Designing an antibody Fv against the sulfur carrier protein ThiS

The target, ThiS from Campylobacterales: MNIKVNGEVKEYPDNLTLDKLIDDLGIKDKVMASAVNMEIVKKDNWSSCILKDGDIIELLDFVGGG

The starting antibody Fv: VH: QVQLQQSGPRLVRPSQTLSLTCAISGDSTDWEGYGLNWIRQSPSRGLEWLGYTLYADEWINDYAVSVKSRITVNPDTSRNQFTLQLNSVTPEDTALYYCARAVFIVALEYWGQGTLVTVSS VL: QSALTQPASVSGSPGQSITISCTGTSSDVDISNEVSWYQQHPDKAPKVLLYYVNYRPSGVSSRFSGSKSGNTASLTISGLQAEDQADYHCSSLYNKSHRVFGGGTKLTVL

Numbering is sequential along each chain, and antibody residues are labelled heavy or light. Heavy CDR-H3 lies against target Ala33, Ser34, Ala35, Met38, Glu58 and Leu60, a largely nonpolar patch containing one acid. Acidic heavy-chain residues pair with target Lys42 and Lys43, while light CDR-L2 covers target Asn6, Gly7 and Ile56. All structures and effects here are computed from predicted interfaces, not measured.

1. Heavy Y52H, L54M, F104Y and A107W together are strongly disfavored by the calculation. In the starting design, our reference, heavy Phe104 covers the central patch and heavy Leu54 meets target Leu60. The variant cannot be placed reliably on the target. An added hydroxyl or a bulky tryptophan may fit poorly here, but no single substitution can be blamed.

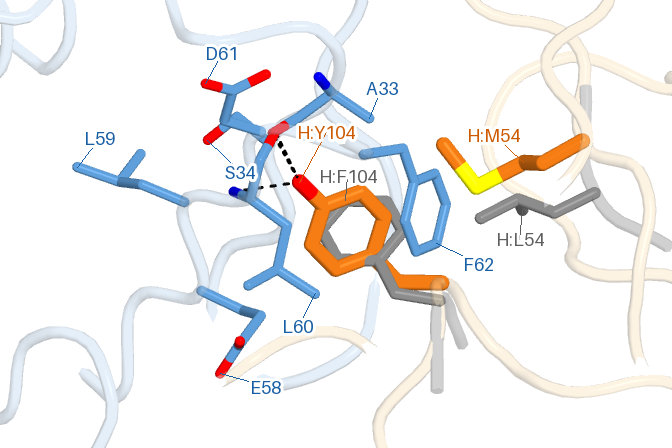
Heavy F104Y and L54M near target Ala33, Ser34, Glu58, Leu60 and Phe62, with old side chains gray, new ones orange and target residues blue. Throughout, dashed lines are the polar contacts of just the one model drawn; only those that persist from model to model count as bonds in the text.

2. Heavy I60Y and A107D are predicted to be neutral, so the reference stays. The tyrosine keeps target Met32 and trades Gly66 for Phe62. The aspartate rests against target Met38 but approaches Glu58, so repulsion between acids may offset any gain from aromatic packing.

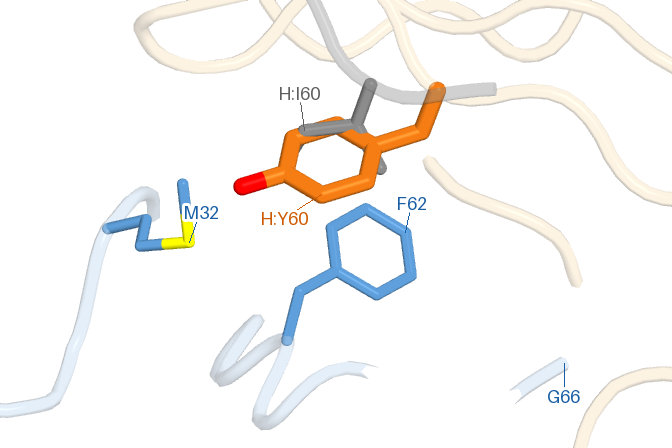
Heavy I60Y with target Met32, Phe62 and Gly66.

3. Heavy G33K with light Y52F comes out behind in the prediction. The lysine only grazes the target, and the phenylalanine lacks the hydroxyl that bonded to target Glu58. The antibody shifts, gaining contacts at heavy Asp57 but losing the salt bridge from heavy Asp30 to target Lys42 and some packing on target Ile40 and Met32. Either substitution could be responsible.

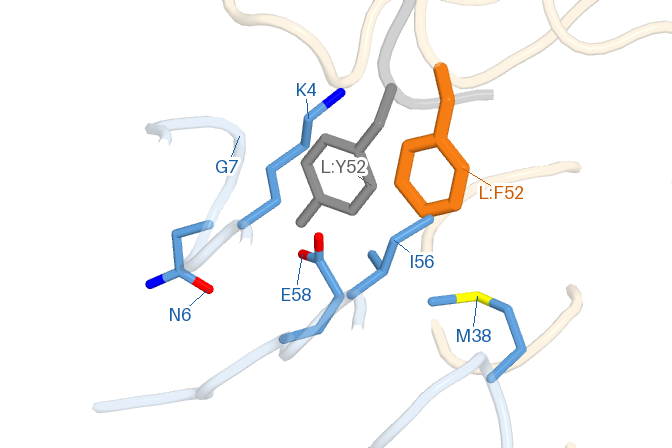
Light Y52F among target Asn6, Gly7, Met38, Ile56 and Glu58.

4. Heavy G35A, L54I and E109Q with light N54D are predicted to be tolerated, and are not kept. Light Asp54 forms a salt bridge to target Lys4, and heavy Ile54 meets target Phe62 instead of Leu60. Heavy Gln109 still touches target Met38, and heavy Ala35 makes no lasting contact. Heavy Val106 leaves target Glu58, so gains and losses may cancel.

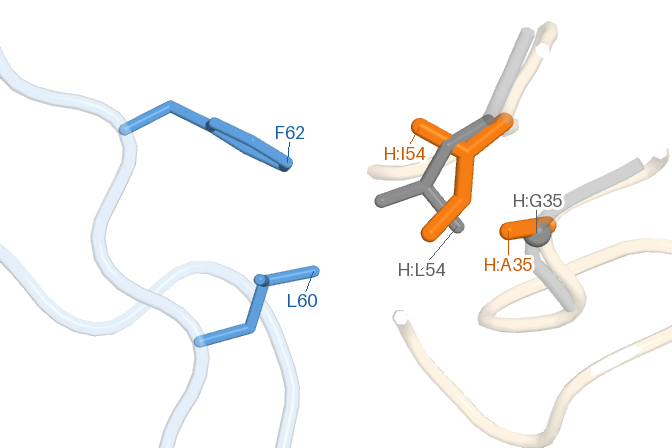
Heavy L54I and G35A with target Leu60 and Phe62.

5. Heavy Y34L and D57Q come out level with the reference, which stands. Heavy position 34 lets go of target Ile40, and the glutamine exchanges a salt bridge to target Lys43 for contact with Met32. Heavy Phe104 now reaches target Ile40, perhaps compensating.

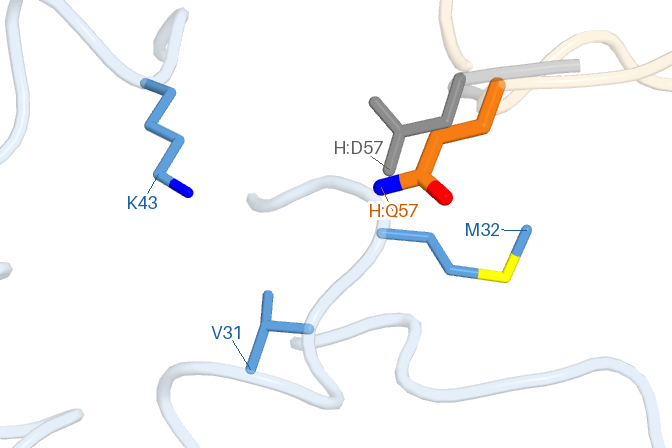
Heavy D57Q beside target Val31, Met32 and Lys43.

6. Light N33F and S97V are predicted to be harmless, but are not adopted. Light Asn33 hydrogen-bonds to the backbone of target Gly7, whereas phenylalanine leans on neighbouring Asn6, apparently an even exchange. Light position 97 has no stable target contact in either form.

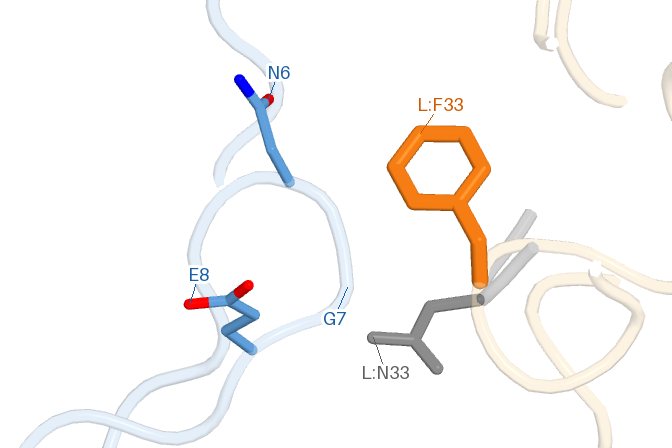
Light N33F beside target Asn6, Gly7 and Glu8.

7. For heavy E109D with light Y51R, the prediction is neutral and the reference is unchanged. The shorter acid no longer reaches target Met38. Light Arg51 touches that methionine as the tyrosine did, plausibly through the nonpolar stem of its side chain.

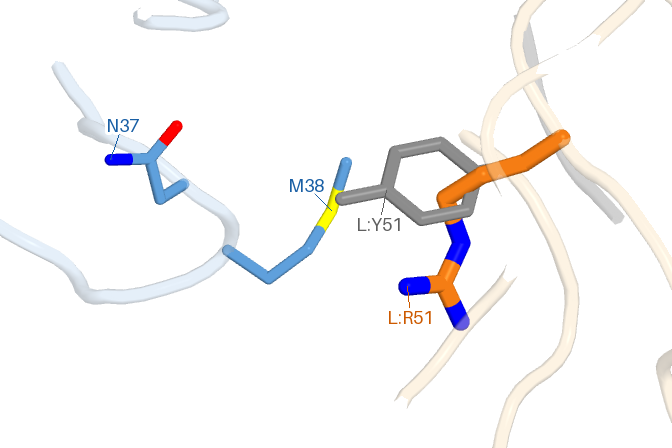
Light Y51R with target Asn37 and Met38.

8. Heavy V106S and light N54D are favored by the calculation and enter the reference. Valine merely rests against target Glu58, while serine offers it a hydrogen bond. Light Asp54 turns a glancing contact with target Lys4 into a salt bridge. Both give a charged target residue a suitable partner, although heavy Ile60 loses target Met32. The same bridge appears without overall gain in round 4, which hints at a role for the serine without isolating it.

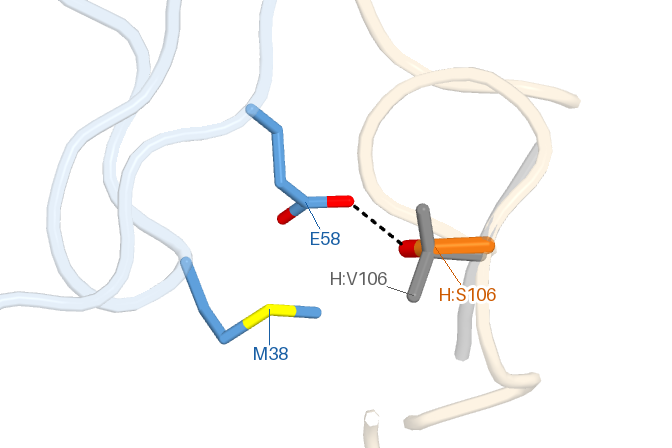
Heavy V106S with target Met38 and Glu58.

9. Light Y52R is predicted to be tolerated and is not carried forward. Arginine forms a salt bridge with target Glu58 and a hydrogen bond to the backbone of target Asn6. However, it gives up the tyrosine's packing on target Ile56, and heavy Ser106 loses its bond to target Glu58. The two side chains may compete for one carboxylate.

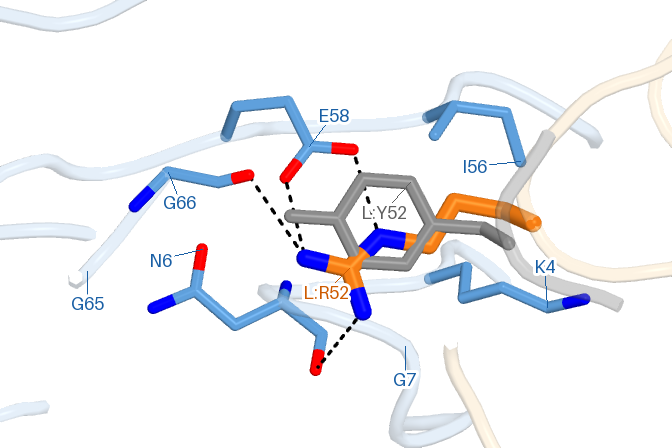
Light Y52R among target Lys4, Asn6, Gly7, Ile56 and Glu58.

10. Heavy I60H with E109M comes out ahead in the prediction and becomes the reference. Histidine touches both target Met32 and Phe62, where isoleucine by now touches only the latter. Methionine brushes target Met38, with which the glutamate has lost steady contact. A flat ring and an uncharged chain may suit these nonpolar neighbours, though their contributions cannot be separated.

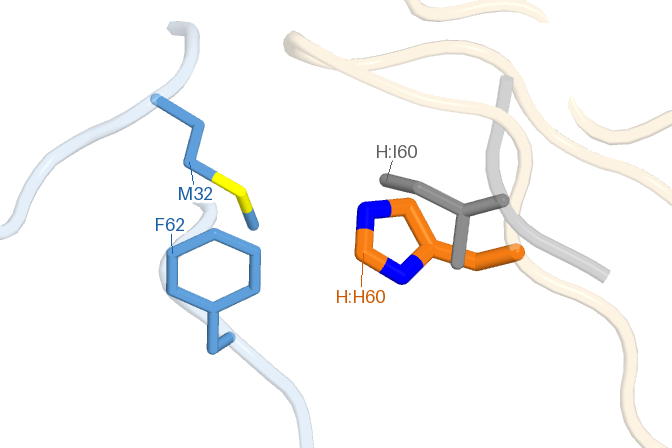
Heavy I60H with target Met32 and Phe62.

11. Heavy Y34V and H60M are predicted to be harmful. Valine fails to reach target Ile40, and methionine retains target Met32 but loses Phe62. The salt bridge from heavy Glu32 to target Lys42 also disappears. Since replacing heavy Tyr34 is tolerated in round 5, the loss of its contact alone is an unlikely explanation.

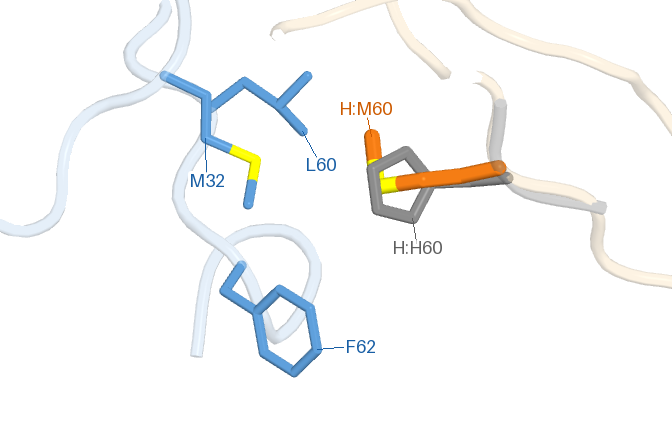
Heavy H60M near target Met32, Leu60 and Phe62.

12. Heavy F104L, on its own, is predicted to be beneficial and joins the reference. Leucine preserves the contacts with target Ala33, Ser34, Ala35, Glu58 and Leu60, and adds Ile40. Heavy Val103 also gains target Ile40, and heavy Ile105 gains target Leu60. The smaller, branched side chain probably lets the loop settle more closely against the strands.

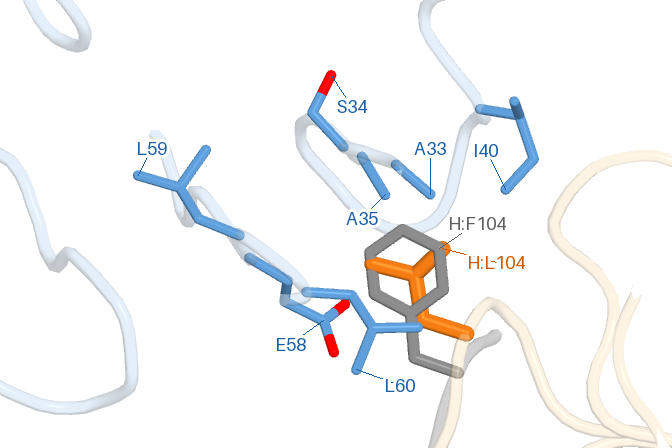
Heavy F104L against target Ala33, Ser34, Ala35, Ile40, Glu58 and Leu60.

13. Heavy D57E with light D54S leaves the prediction about the same, and neither is retained. Glutamate preserves the contact with target Met32 and the salt bridge to target Lys43. Serine abandons the bridge to target Lys4, suggesting that this pairing contributes little by itself.

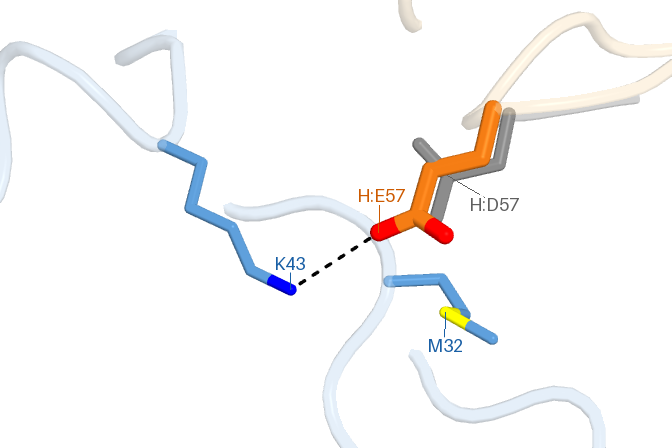
Heavy D57E with target Met32 and Lys43.

14. The calculation disfavors heavy L54R with D57S. Arginine stays on target Leu60, but both it and heavy His60 lose target Phe62. Serine gives up target Met32 and Lys43. Target Glu58 gains backbone hydrogen bonds from CDR-H3 while losing its bond to the heavy Ser106 side chain. A charge beside nonpolar residues, combined with the lost contacts, may explain the decline.

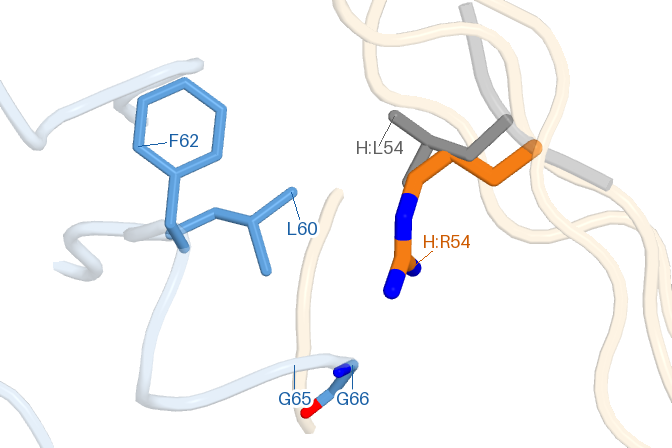
Heavy L54R near target Leu60, Phe62, Gly65 and Gly66.

15. Heavy L54I and I105L with light D30R and Y55E are predicted to be advantageous, giving a new reference. Light Glu55 keeps the tyrosine's contact with target Ile56 and adds a salt bridge to target Lys4. Heavy Leu105 stays on target Leu60, heavy Ile54 only skims target Leu60 and Phe62, and light Arg30 makes no lasting contact. The new bridge is a plausible contributor, but this round does not isolate it.

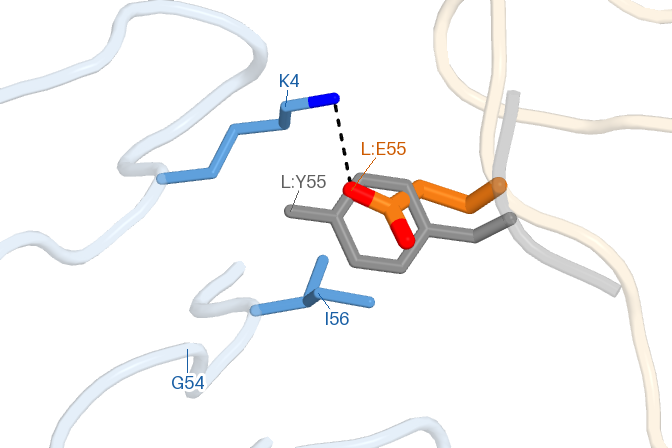
Light Y55E with target Lys4, Gly54 and Ile56.

16. Heavy D57A and light Y52F are predicted to be neutral and are not kept. Alanine loses the salt bridge to target Lys43. Phenylalanine loses the hydrogen bond to target Glu58 but adds packing on Ile56. The backbones of heavy Leu105 and Ser106 now bond to that glutamate, possibly replacing the missing hydroxyl.

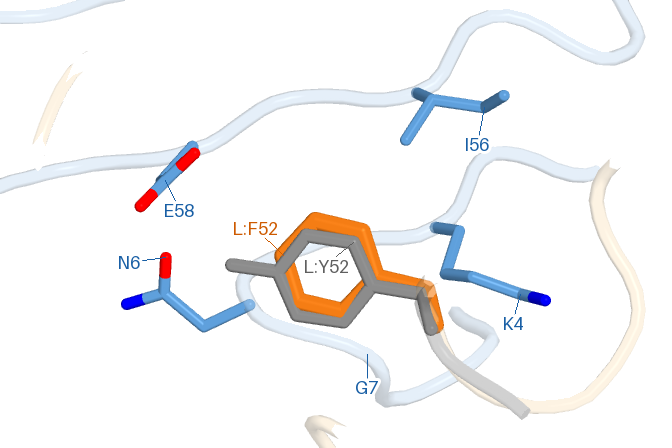
Light Y52F among target Lys4, Asn6, Gly7, Ile56 and Glu58.

The best design is the reference from round 15, which comes out far ahead of the start in the prediction. It carries heavy L54I, I60H, F104L, I105L, V106S and E109M, with light D30R, N54D and Y55E, and its interface is modelled with confidence.

Its sequence: VH: QVQLQQSGPRLVRPSQTLSLTCAISGDSTDWEGYGLNWIRQSPSRGLEWLGYTIYADEWHNDYAVSVKSRITVNPDTSRNQFTLQLNSVTPEDTALYYCARAVLLSALMYWGQGTLVTVSS VL: QSALTQPASVSGSPGQSITISCTGTSSDVRISNEVSWYQQHPDKAPKVLLYYVDERPSGVSSRFSGSKSGNTASLTISGLQAEDQADYHCSSLYNKSHRVFGGGTKLTVL

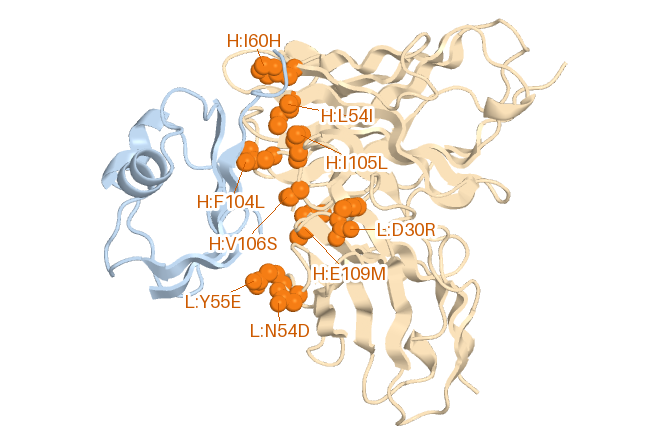
The final complex, with the target pale blue, the antibody pale orange and side chains that differ from the start as orange spheres.

What does this target want from a binder? At the centre, the predictions favor a nonpolar CDR-H3, with aliphatic residues at heavy 103 to 105 covering target Ala33 to Ala35, Met38, Ile40 and Leu60. Leucine in place of phenylalanine at heavy 104 is the only gain traced to a single substitution. Beside it, the favored designs use a small hydrogen-bond donor at heavy 106 for target Glu58, while light 52 accepts tyrosine, arginine or, in one setting, phenylalanine.

Around the edge, the predictions favor designs with histidine at heavy 60 against target Phe62, methionine at heavy 109 by target Met38, and acids facing the target's lysines: heavy 30 and 32 for Lys42, and light 54 and 55 for Lys4. Some bridges, including those from heavy 57 and light 54, appear dispensable. The calculation disfavors combinations that put a positive charge at heavy 33 or 54, strip the rings from both heavy 34 and 60, or add bulk at both heavy 104 and 107, although each warning rests on several substitutions made together.